Designing a minibinder against flavodoxin

The target is flavodoxin from Gammaproteobacteria: MSEDIGLFYGSTTGMTEDVAFEIERIAREKHGINLTPINIIDLDDPNDMFLYRKIIIGIPTWNYGEYQDDWELIVDKIAAADLRGTTIALFGLGDQIGYPEYYLDAMGMLGAQFAVQGARFIGAWKKDDSYHFEQSKALTENDYFIGLALDEDGQPEKTTPRLEQWLAQILPEFQKITA

The starting binder is: DLKKFLKGLPPGDKKEAKKEFREEFKEFFDEDGIPFDENAELTFDFLFNFFFKDLLDERARRRRRRRR

In silico complex, binder last:
Amino acid sequence: MSEDIGLFYGSTTGMTEDVAFEIERIAREKHGINLTPINIIDLDDPNDMFLYRKIIIGIPTWNYGEYQDDWELIVDKIAAADLRGTTIALFGLGDQIGYPEYYLDAMGMLGAQFAVQGARFIGAWKKDDSYHFEQSKALTENDYFIGLALDEDGQPEKTTPRLEQWLAQILPEFQKITA
Amino acid sequence: DLKKFLKGLPPGDKKEAKKEFREEFKEFFDEDGIPFDENAELTFDFLFNFFFKDLLDERARRRRRRRR
Repeated sequence: MSEDIGLFYGSTTGMTEDVAFEIERIAREKHGINLTPINIIDLDDPNDMFLYRKIIIGIPTWNYGEYQDDWELIVDKIAAADLRGTTIALFGLGDQIGYPEYYLDAMGMLGAQFAVQGARFIGAWKKDDSYHFEQSKALTENDYFIGLALDEDGQPEKTTPRLEQWLAQILPEFQKITA
Repeated sequence: DLKKFLKGLPPGDKKEAKKEFREEFKEFFDEDGIPFDENAELTFDFLFNFFFKDLLDERARRRRRRRR
């Protein structure tokens, strides 16, 4: 099992990819941690993500609460993996104004699948007053998202500050985990 | 299976259903020797909220059909 942190994402228009590379930059520049963003389409076997015990995973929500296309093709292929002992930090992109009833539903659905497979989550993100959506499958009962909540369509200027705060939270937490 | 366990819970009392689901979720971790820590609590709260809403919506749809 690798002690490194894996960074995987699926992206259609490139917005999630841009966020993944911003994560790489912040981790390197502010935390001295080298991450390699890997698009899931570049994986020969998508279960290779789970060679890592510490994983950052990014997914945008499409249409009316659907998986991004590349994620949709692989979710069944990775559903049999045993994720006990694996720690995951999720980030999600969605358009909370254009699709307010479905904000980050893909992150919620993927998170629920990983939870059933035994994964642990870090990087829960508080829903504060800066968000303006109606419903999300990514929420817990305590007004936290299961992962980082981003909106490149309506709030692109908030992405980098949110990433900086989130990485300052999750990167030390990953380092405390011993295999 | 946690989904199957939720379908067997009595209708109506979310707090009681959550308590019983927590005990089952803890046993899942205990069987594998995995400690039930604060991150497991977060995962439990998320998973319960995700599946319990779906169960309630299904029961509400069945009650509406019976009114015809």

All structures and binding effects described here are computed predictions, not experimental findings.

Mutant 1. The swaps L42F and F50W enlarge two side chains in the binder's third helix. Leu42 rests against target Ala124 and Ile146, and Phe50 against target Gly108, Met109, Ala112 and Lys137. In our computational screen, the pair is predicted to weaken binding. No reliable pose emerges, so the starting design remains the parent sequence. One or both rings may be too large for the available space.

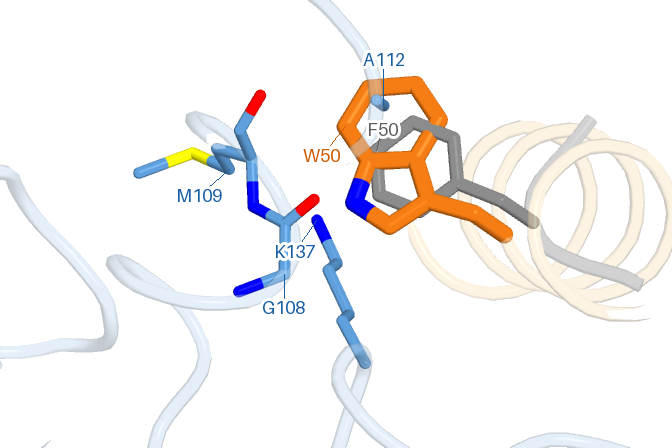
F50W beside target Gly108, Met109, Ala112 and Lys137, with the old side chain gray, the new one orange and the target's residues blue. Here and below, any dashes link polar atoms that lie close in one sampled model; the text counts only contacts that most of the models share.

Mutant 2. Next come F28H, L42I and N49R. Binder Phe28 has no lasting target contact, Leu42 meets Ala124 and Ile146, and Asn49 hydrogen-bonds to the target's Leu139 backbone while touching Glu141. Engineered into the parent sequence, these swaps tighten predicted binding, and all are carried forward. His28 grazes target Arg84, and Ile42 retains Ala124. Arg49 lies along target Leu139, Thr140 and Glu141 and hydrogen-bonds to the Ser136 backbone. Its long, positive side chain plausibly suits this acid-bearing loop, though its contribution is not isolated.

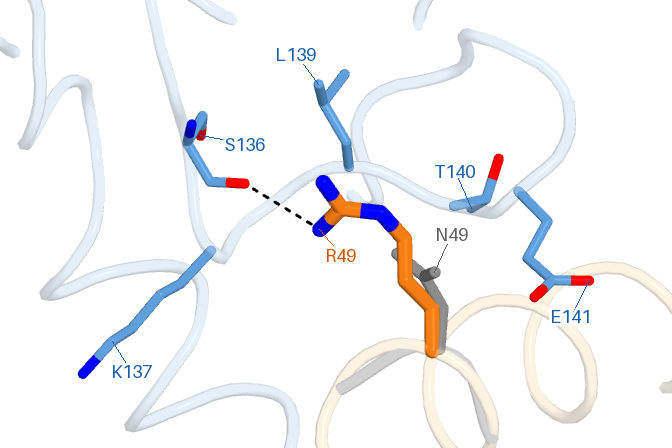
N49R with target Ser136, Lys137, Leu139, Thr140 and Glu141.

Mutant 3. This mutant combines F29Y, at a position without regular target contact, with T43L, where threonine touches target Phe121. The model expects binding to rise, and this becomes the parent sequence. Leu43 keeps the Phe121 contact, and Tyr29 brushes target Arg120. Binder Ile34, Ile42 and Asp45 gain contacts with Arg120, Tyr144 and Thr140 respectively, while the Asp32 salt bridge to Arg84 and the Asp37 bridge to Arg120 disappear. Leucine may be a better hydrophobic partner for the aromatic ring than threonine.

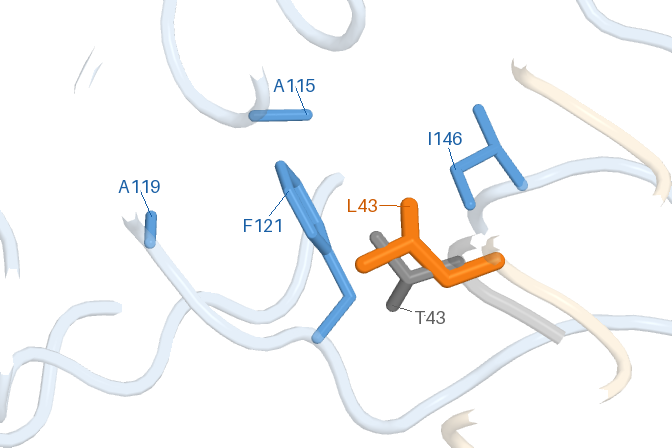
T43L with target Ala115, Ala119, Phe121 and Ile146.

Mutant 4. G12Y, R65I and R67H all fall in binder loops. Of the old residues, only Arg65 reaches the target, brushing Asn63. The screen predicts essentially unchanged binding, and the parent sequence stays. None of the new side chains engages the target, which probably explains why such different chemistry matters so little.

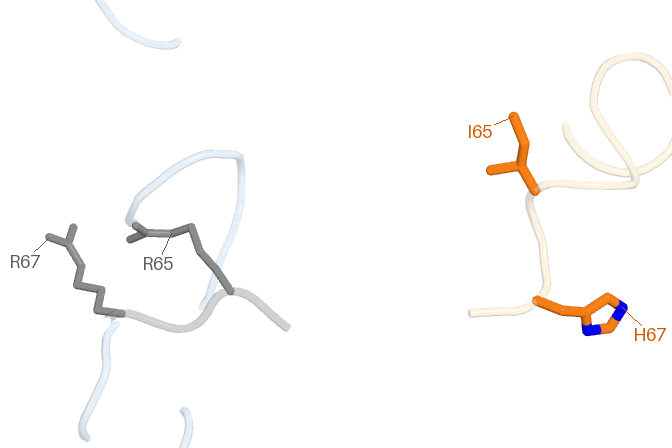
R67H and R65I, with the old binder overlaid on the new pose and no target residue near enough to draw.

Mutant 5. The swaps are L43Y, F48A and R65K. Binder Leu43 sits against target Phe121, while Phe48 and Arg65 only graze Glu141 and Asn63. Together the swaps greatly loosen predicted binding and are dropped. Tyr43 touches target Phe121, Ala124 and Ile146 and hydrogen-bonds to the backbone at Ile122, Ala124 and Ile146; Ala48 and Lys65 touch nothing. However, the pose shifts, breaking the salt bridges from binder Lys14 and Lys18 to Glu141 and the Asn39 contact with Ile122. Fitting the tyrosine may cost more than its new contacts repay, although trimming Phe48 could also matter.

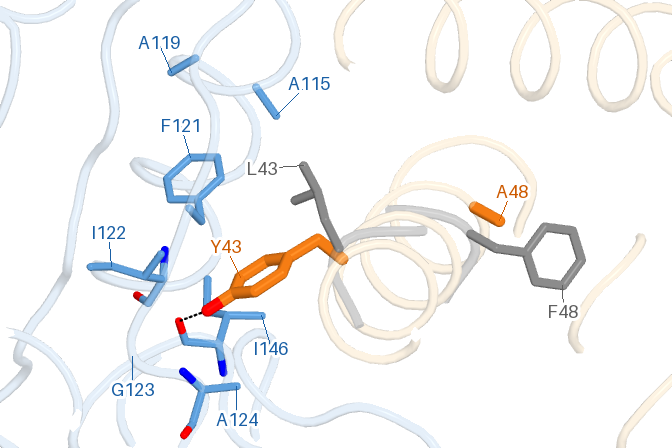
L43Y and F48A with target Ala115, Ala119, Phe121, Ile122, Gly123, Ala124 and Ile146.

Mutant 6. Here D45T and F46T accompany R61A. Binder Asp45 touches target Thr140 and hydrogen-bonds to Asn142, Phe46 nestles among target Gly108, Gly111, Ala112, Ala138 and Ile146, and Arg61 lies clear. The model expects binding to fall sharply, and the parent sequence is retained. No dependable pose is found. Glycines and alanines leave room for a ring that threonine probably cannot fill, but the loss of Asp45 may contribute too.

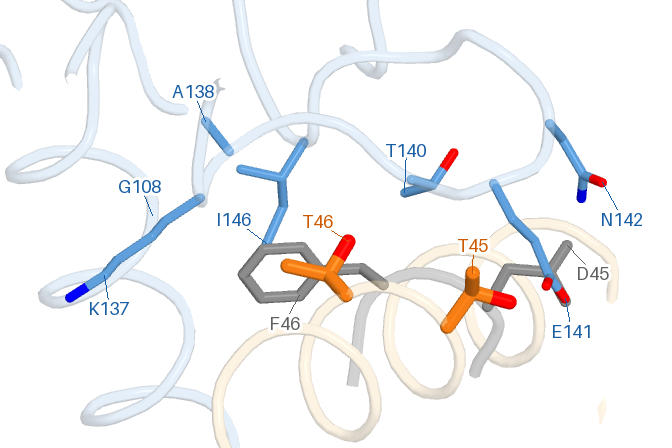
F46T and D45T with target Gly108, Lys137, Ala138, Thr140, Glu141, Asn142 and Ile146.

Mutant 7. D45T now pairs with I42Y. Binder Ile42 contacts target Ala124 and Tyr144, and Asp45 contacts Thr140 and Asn142. In our computational screen, binding is predicted to weaken greatly, so neither swap is kept. Again the model cannot place the binder with confidence. Both mutants with a ring at position 42 lose their pose, as do both with Thr45, so crowding and a lost hydrogen bond are each plausible causes.

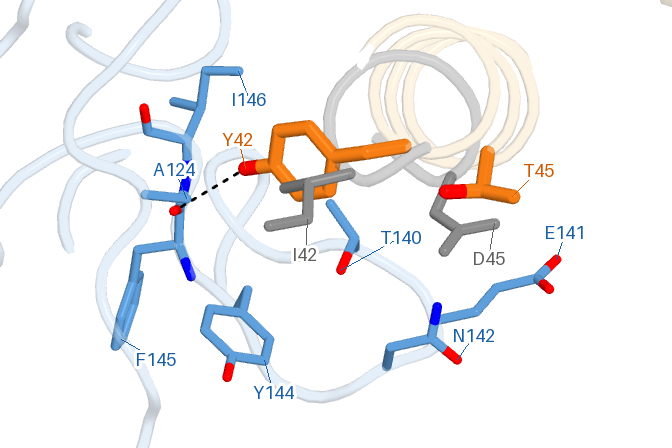
I42Y and D45T with target Ala124, Thr140, Glu141, Asn142, Tyr144, Phe145 and Ile146.

Mutant 8. This mutant carries D32W, N39T and R67N. Binder Asp32 forms a salt bridge with target Arg120, Asn39 touches Ile122 and hydrogen-bonds to Glu173, and Arg67 has no partner. Built into the parent sequence, the swaps loosen predicted binding by a wide margin and are discarded. Trp32 leans on target Arg84, Thr39 merely skims Phe121, and Asn67 remains unengaged. The likely cost is the lost polar pairing: tryptophan has no charge, and threonine may be too short to reach Glu173.

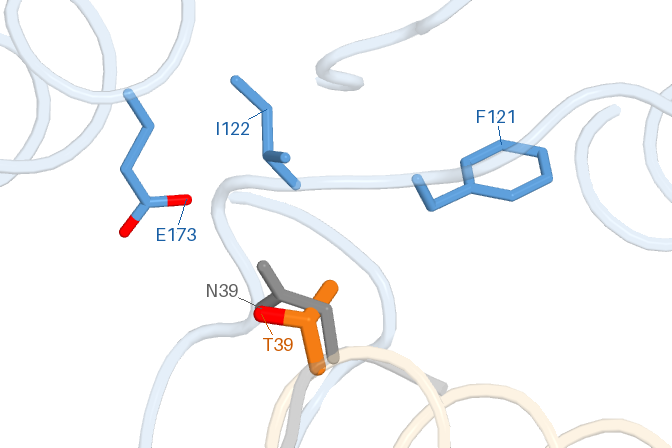
N39T with target Phe121, Ile122 and Glu173.

Mutant 9. The swaps are K14R, Y29W and R65N. Binder Lys14 forms a salt bridge with target Glu141, while Tyr29 and Arg65 lightly touch Arg120 and Asn63. The model expects binding to hold, and the parent sequence stands. Arg14 preserves the bridge, Trp29 lies more fully against Arg120, and Asn65 leaves the target. Keeping the charge at 14 and a ring at 29 seems to preserve the interactions without adding much.

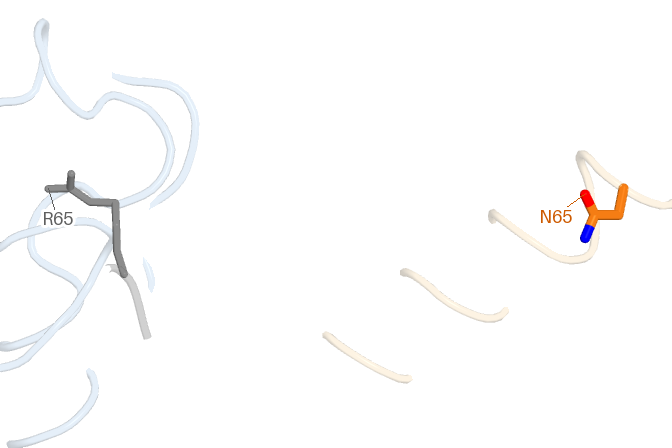
R65N, with the old binder overlaid on the new pose and no target residue within drawing range.

Mutant 10. The single swap F21L changes a residue in the binder's second helix that has no persistent target contact. Our screen predicts stronger binding, and Leu21 joins the parent sequence. Leucine does not reach the target either, but binder Phe48 now settles against target Glu141. The effect is presumably indirect, perhaps through the way the binder's helices fit together.

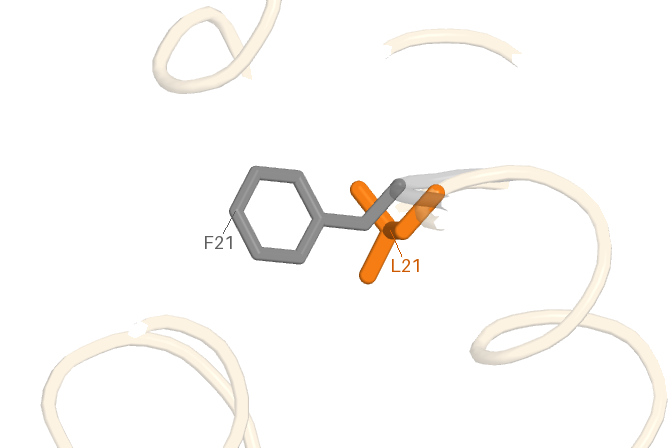
F21L, with no target residue close enough to show.

Mutant 11. D32N removes a charge, and D45E lengthens an acidic side chain. In the current parent sequence, Asp32 has no stable partner, whereas Asp45 touches target Thr140 and hydrogen-bonds to Asn142. The swaps loosen predicted binding and are not adopted. Asn32 is unengaged, and Glu45 keeps Thr140 but loses the hydrogen bond. Binder Leu2 also loses target Val116, and Lys18 and Phe48 lose Glu141. Glutamate may be too long for the Asn142 bond, but D32N could share the blame.

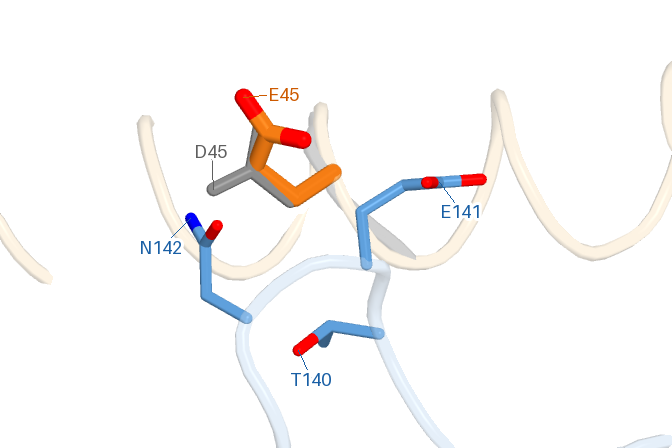
D45E with target Thr140, Glu141 and Asn142.

Mutant 12. D32N returns with E41Q, turning two binder acids into amides. Neither acid has a consistent target contact. The model expects binding to fall, so the parent sequence is unchanged. Neither amide finds a partner, and the Leu2 contact with target Val116 and the Phe48 contact with Glu141 vanish again. Direct contacts do not explain this. The recurrence casts suspicion on D32N, whose lost charge may have attracted the target's arginines from a distance.

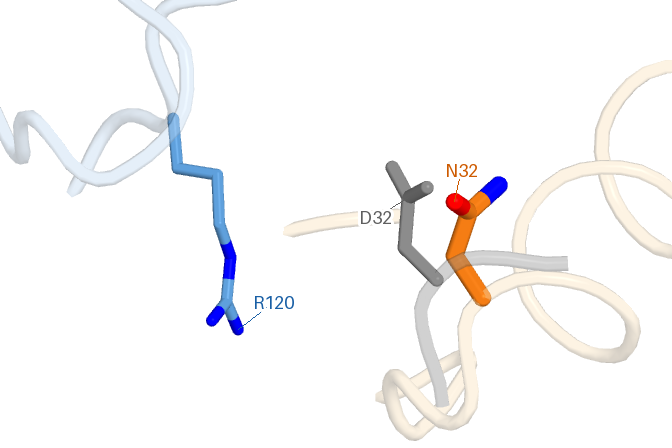
D32N with target Arg120.

Mutant 13. K14R, K18R and F25L all lie in the binder's second helix. Both lysines form salt bridges with target Glu141, while Phe25 stays off the interface. In our computational screen, the set is predicted to strengthen binding and is carried forward. The arginines keep the bridges, and Leu25 remains out of contact. Binder Lys7 replaces Leu2 against target Val116, and His28 now touches Arg84 and hydrogen-bonds to the Gly118 backbone. Since K14R appears in neutral mutant 9, the gain more likely involves K18R or internal repacking around Leu25.

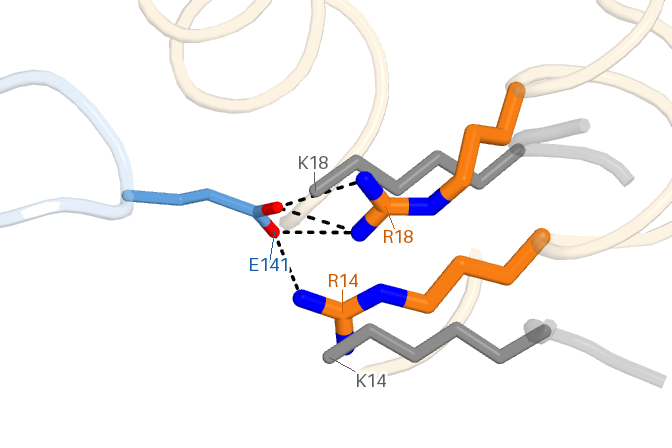
K14R and K18R with target Glu141.

Mutant 14. D13N alters a binder loop residue that is clear of the target, and F48M replaces the ring lying against target Glu141. Introduced together, they tighten predicted binding and enter the parent sequence. Asn13 makes no contact, and Met48 stays against Glu141. The binder's backbone gains hydrogen bonds, from His28 to target Arg84 and from Asp45 to the Glu141 backbone. Meanwhile Arg14 loses its Glu141 bridge, Asp45 leaves Thr140 and Leu47 leaves Ala115. Flexible methionine may let the helix sit more snugly against this loop, though D13N could also help.

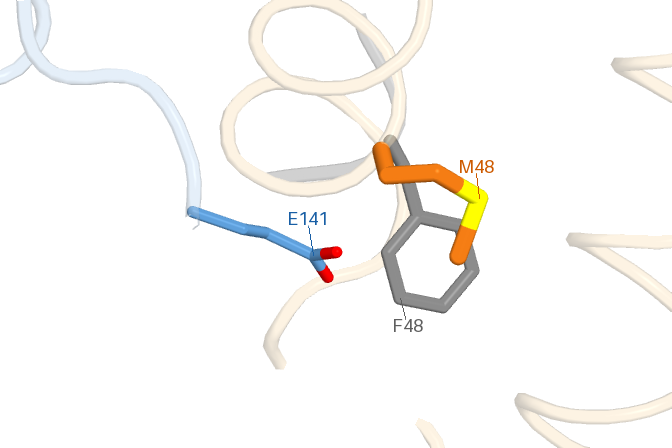
F48M with target Glu141.

Mutant 15. D57R reverses the charge of a binder loop residue with no regular target contact. The model expects binding to hold, and the swap is not kept. Arg57 also finds no partner, suggesting that charge matters little at this position.

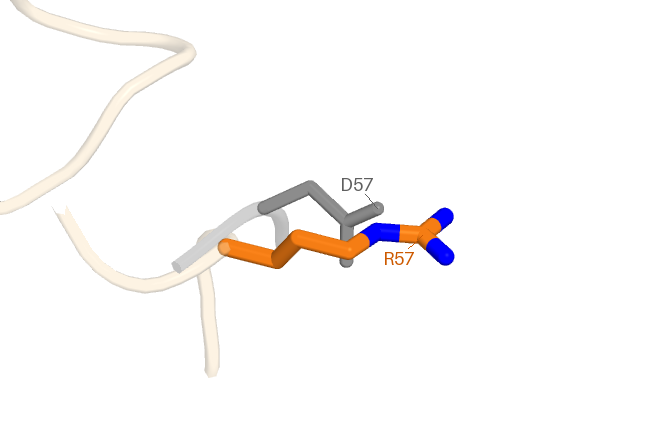
D57R, with no target residue near enough to appear.

Mutant 16. The swaps are L2Y and R18Q. Binder Leu2 grazes target Ala115, and Arg18 forms a salt bridge with Glu141. The screen predicts weaker binding, leaving the parent sequence in place. Tyr2 lies against target Ala115 and Gly118 and hydrogen-bonds to the Ala115 backbone, but Gln18 hardly reaches Glu141. Binder Lys3 gains target Asp82 and Gln117, and Arg14 regains Glu141. These additions apparently do not offset losing the Arg18 bridge and the backbone hydrogen bonds of His28 to Arg84 and Asp45 to Glu141.

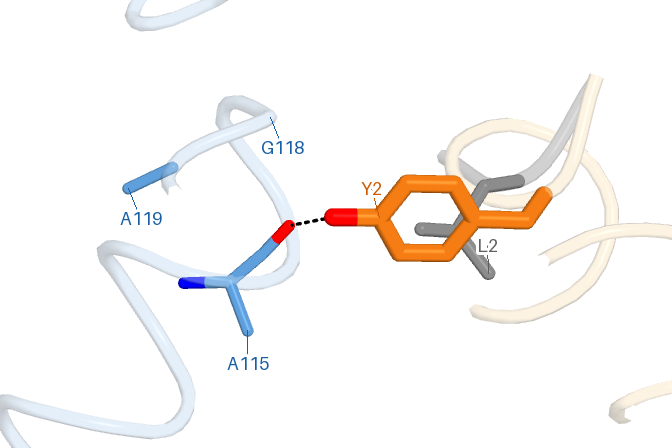
L2Y with target Ala115, Gly118 and Ala119.

Mutant 17. L43I and F51Y are conservative swaps at binder residues that touch target Phe121 and Ala112 respectively. Engineered into the parent sequence, they greatly loosen predicted binding and are set aside. Both contacts survive, Ile43 adds target Arg120, and Leu47 regains Ala115. Yet binder Lys7 loses Val116, and Arg84 loses its hydrogen bond to the His28 backbone and its salt bridge to Asp32. Isoleucine's branching near the backbone, or tyrosine's hydroxyl, may disturb the fit, though the contacts leave the size of the drop unexplained.

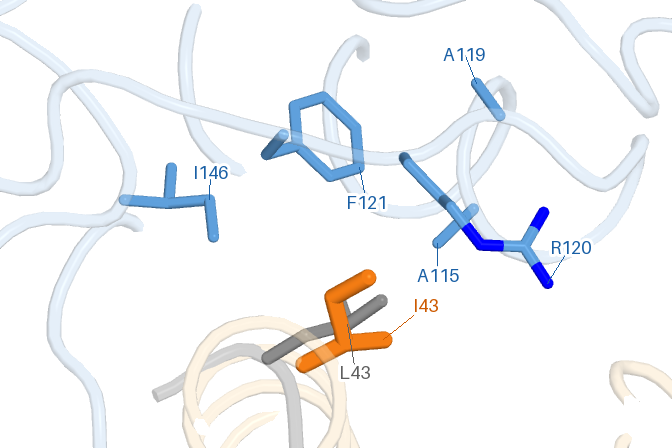
L43I with target Ala115, Ala119, Arg120, Phe121 and Ile146.

The best design is mutant 14, which has a confidently modelled interface and is predicted to bind far better than the start. It carries D13N, K14R, K18R, F21L, F25L, F28H, F29Y, L42I, T43L, F48M and N49R.

Its sequence is: DLKKFLKGLPPGNRKEARKELREELKEHYDEDGIPFDENAEILFDFLMRFFFKDLLDERARRRRRRRR

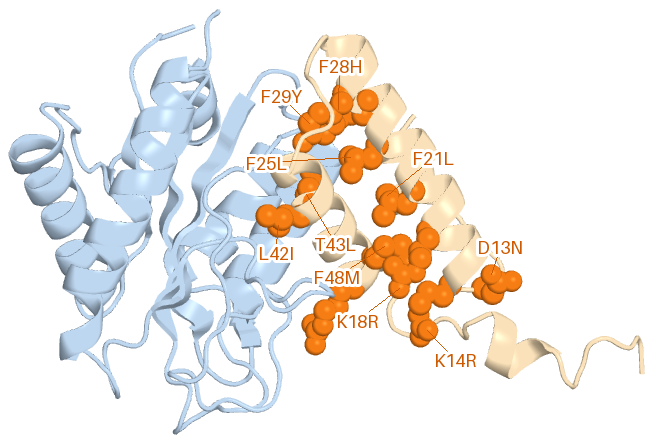
The final complex, with the target pale blue, the binder pale orange and side chains that differ from the start shown as orange spheres.

For this target, the predictions favor a hydrophobic helix face with charged and polar partners at its edges. Binder Phe46 and Phe50 cover the target helix around Gly108 and Ala112, joined by Phe51 at Ala112. Medium aliphatic side chains suit the neighboring patch, with Ile42 on target Ala124 and Leu43 on Phe121.

At the target's Glu141 loop, the predictions favor positive side chains at binder positions 18 and 49, methionine at 48, and aspartate at 45 for its hydrogen bond to Asn142. At the other edge, binder Glu31 and Asp32 pair with target Arg84, Asp32 also pairs with Arg120, and His28 and Tyr29 lie against those arginines. Binder Asn39 supplies a hydrogen bond to Glu173. Away from the interface, leucine is favored over phenylalanine at 21, and possibly at 25.

The predictions discourage rings at binder positions 42 and 43, shrinking Phe46, enlarging Phe50, combining L43I with F51Y, and replacing Arg18, Asp32, Asn39 or Asp45. These warnings come from combined swaps, so the blame on any one position remains an inference.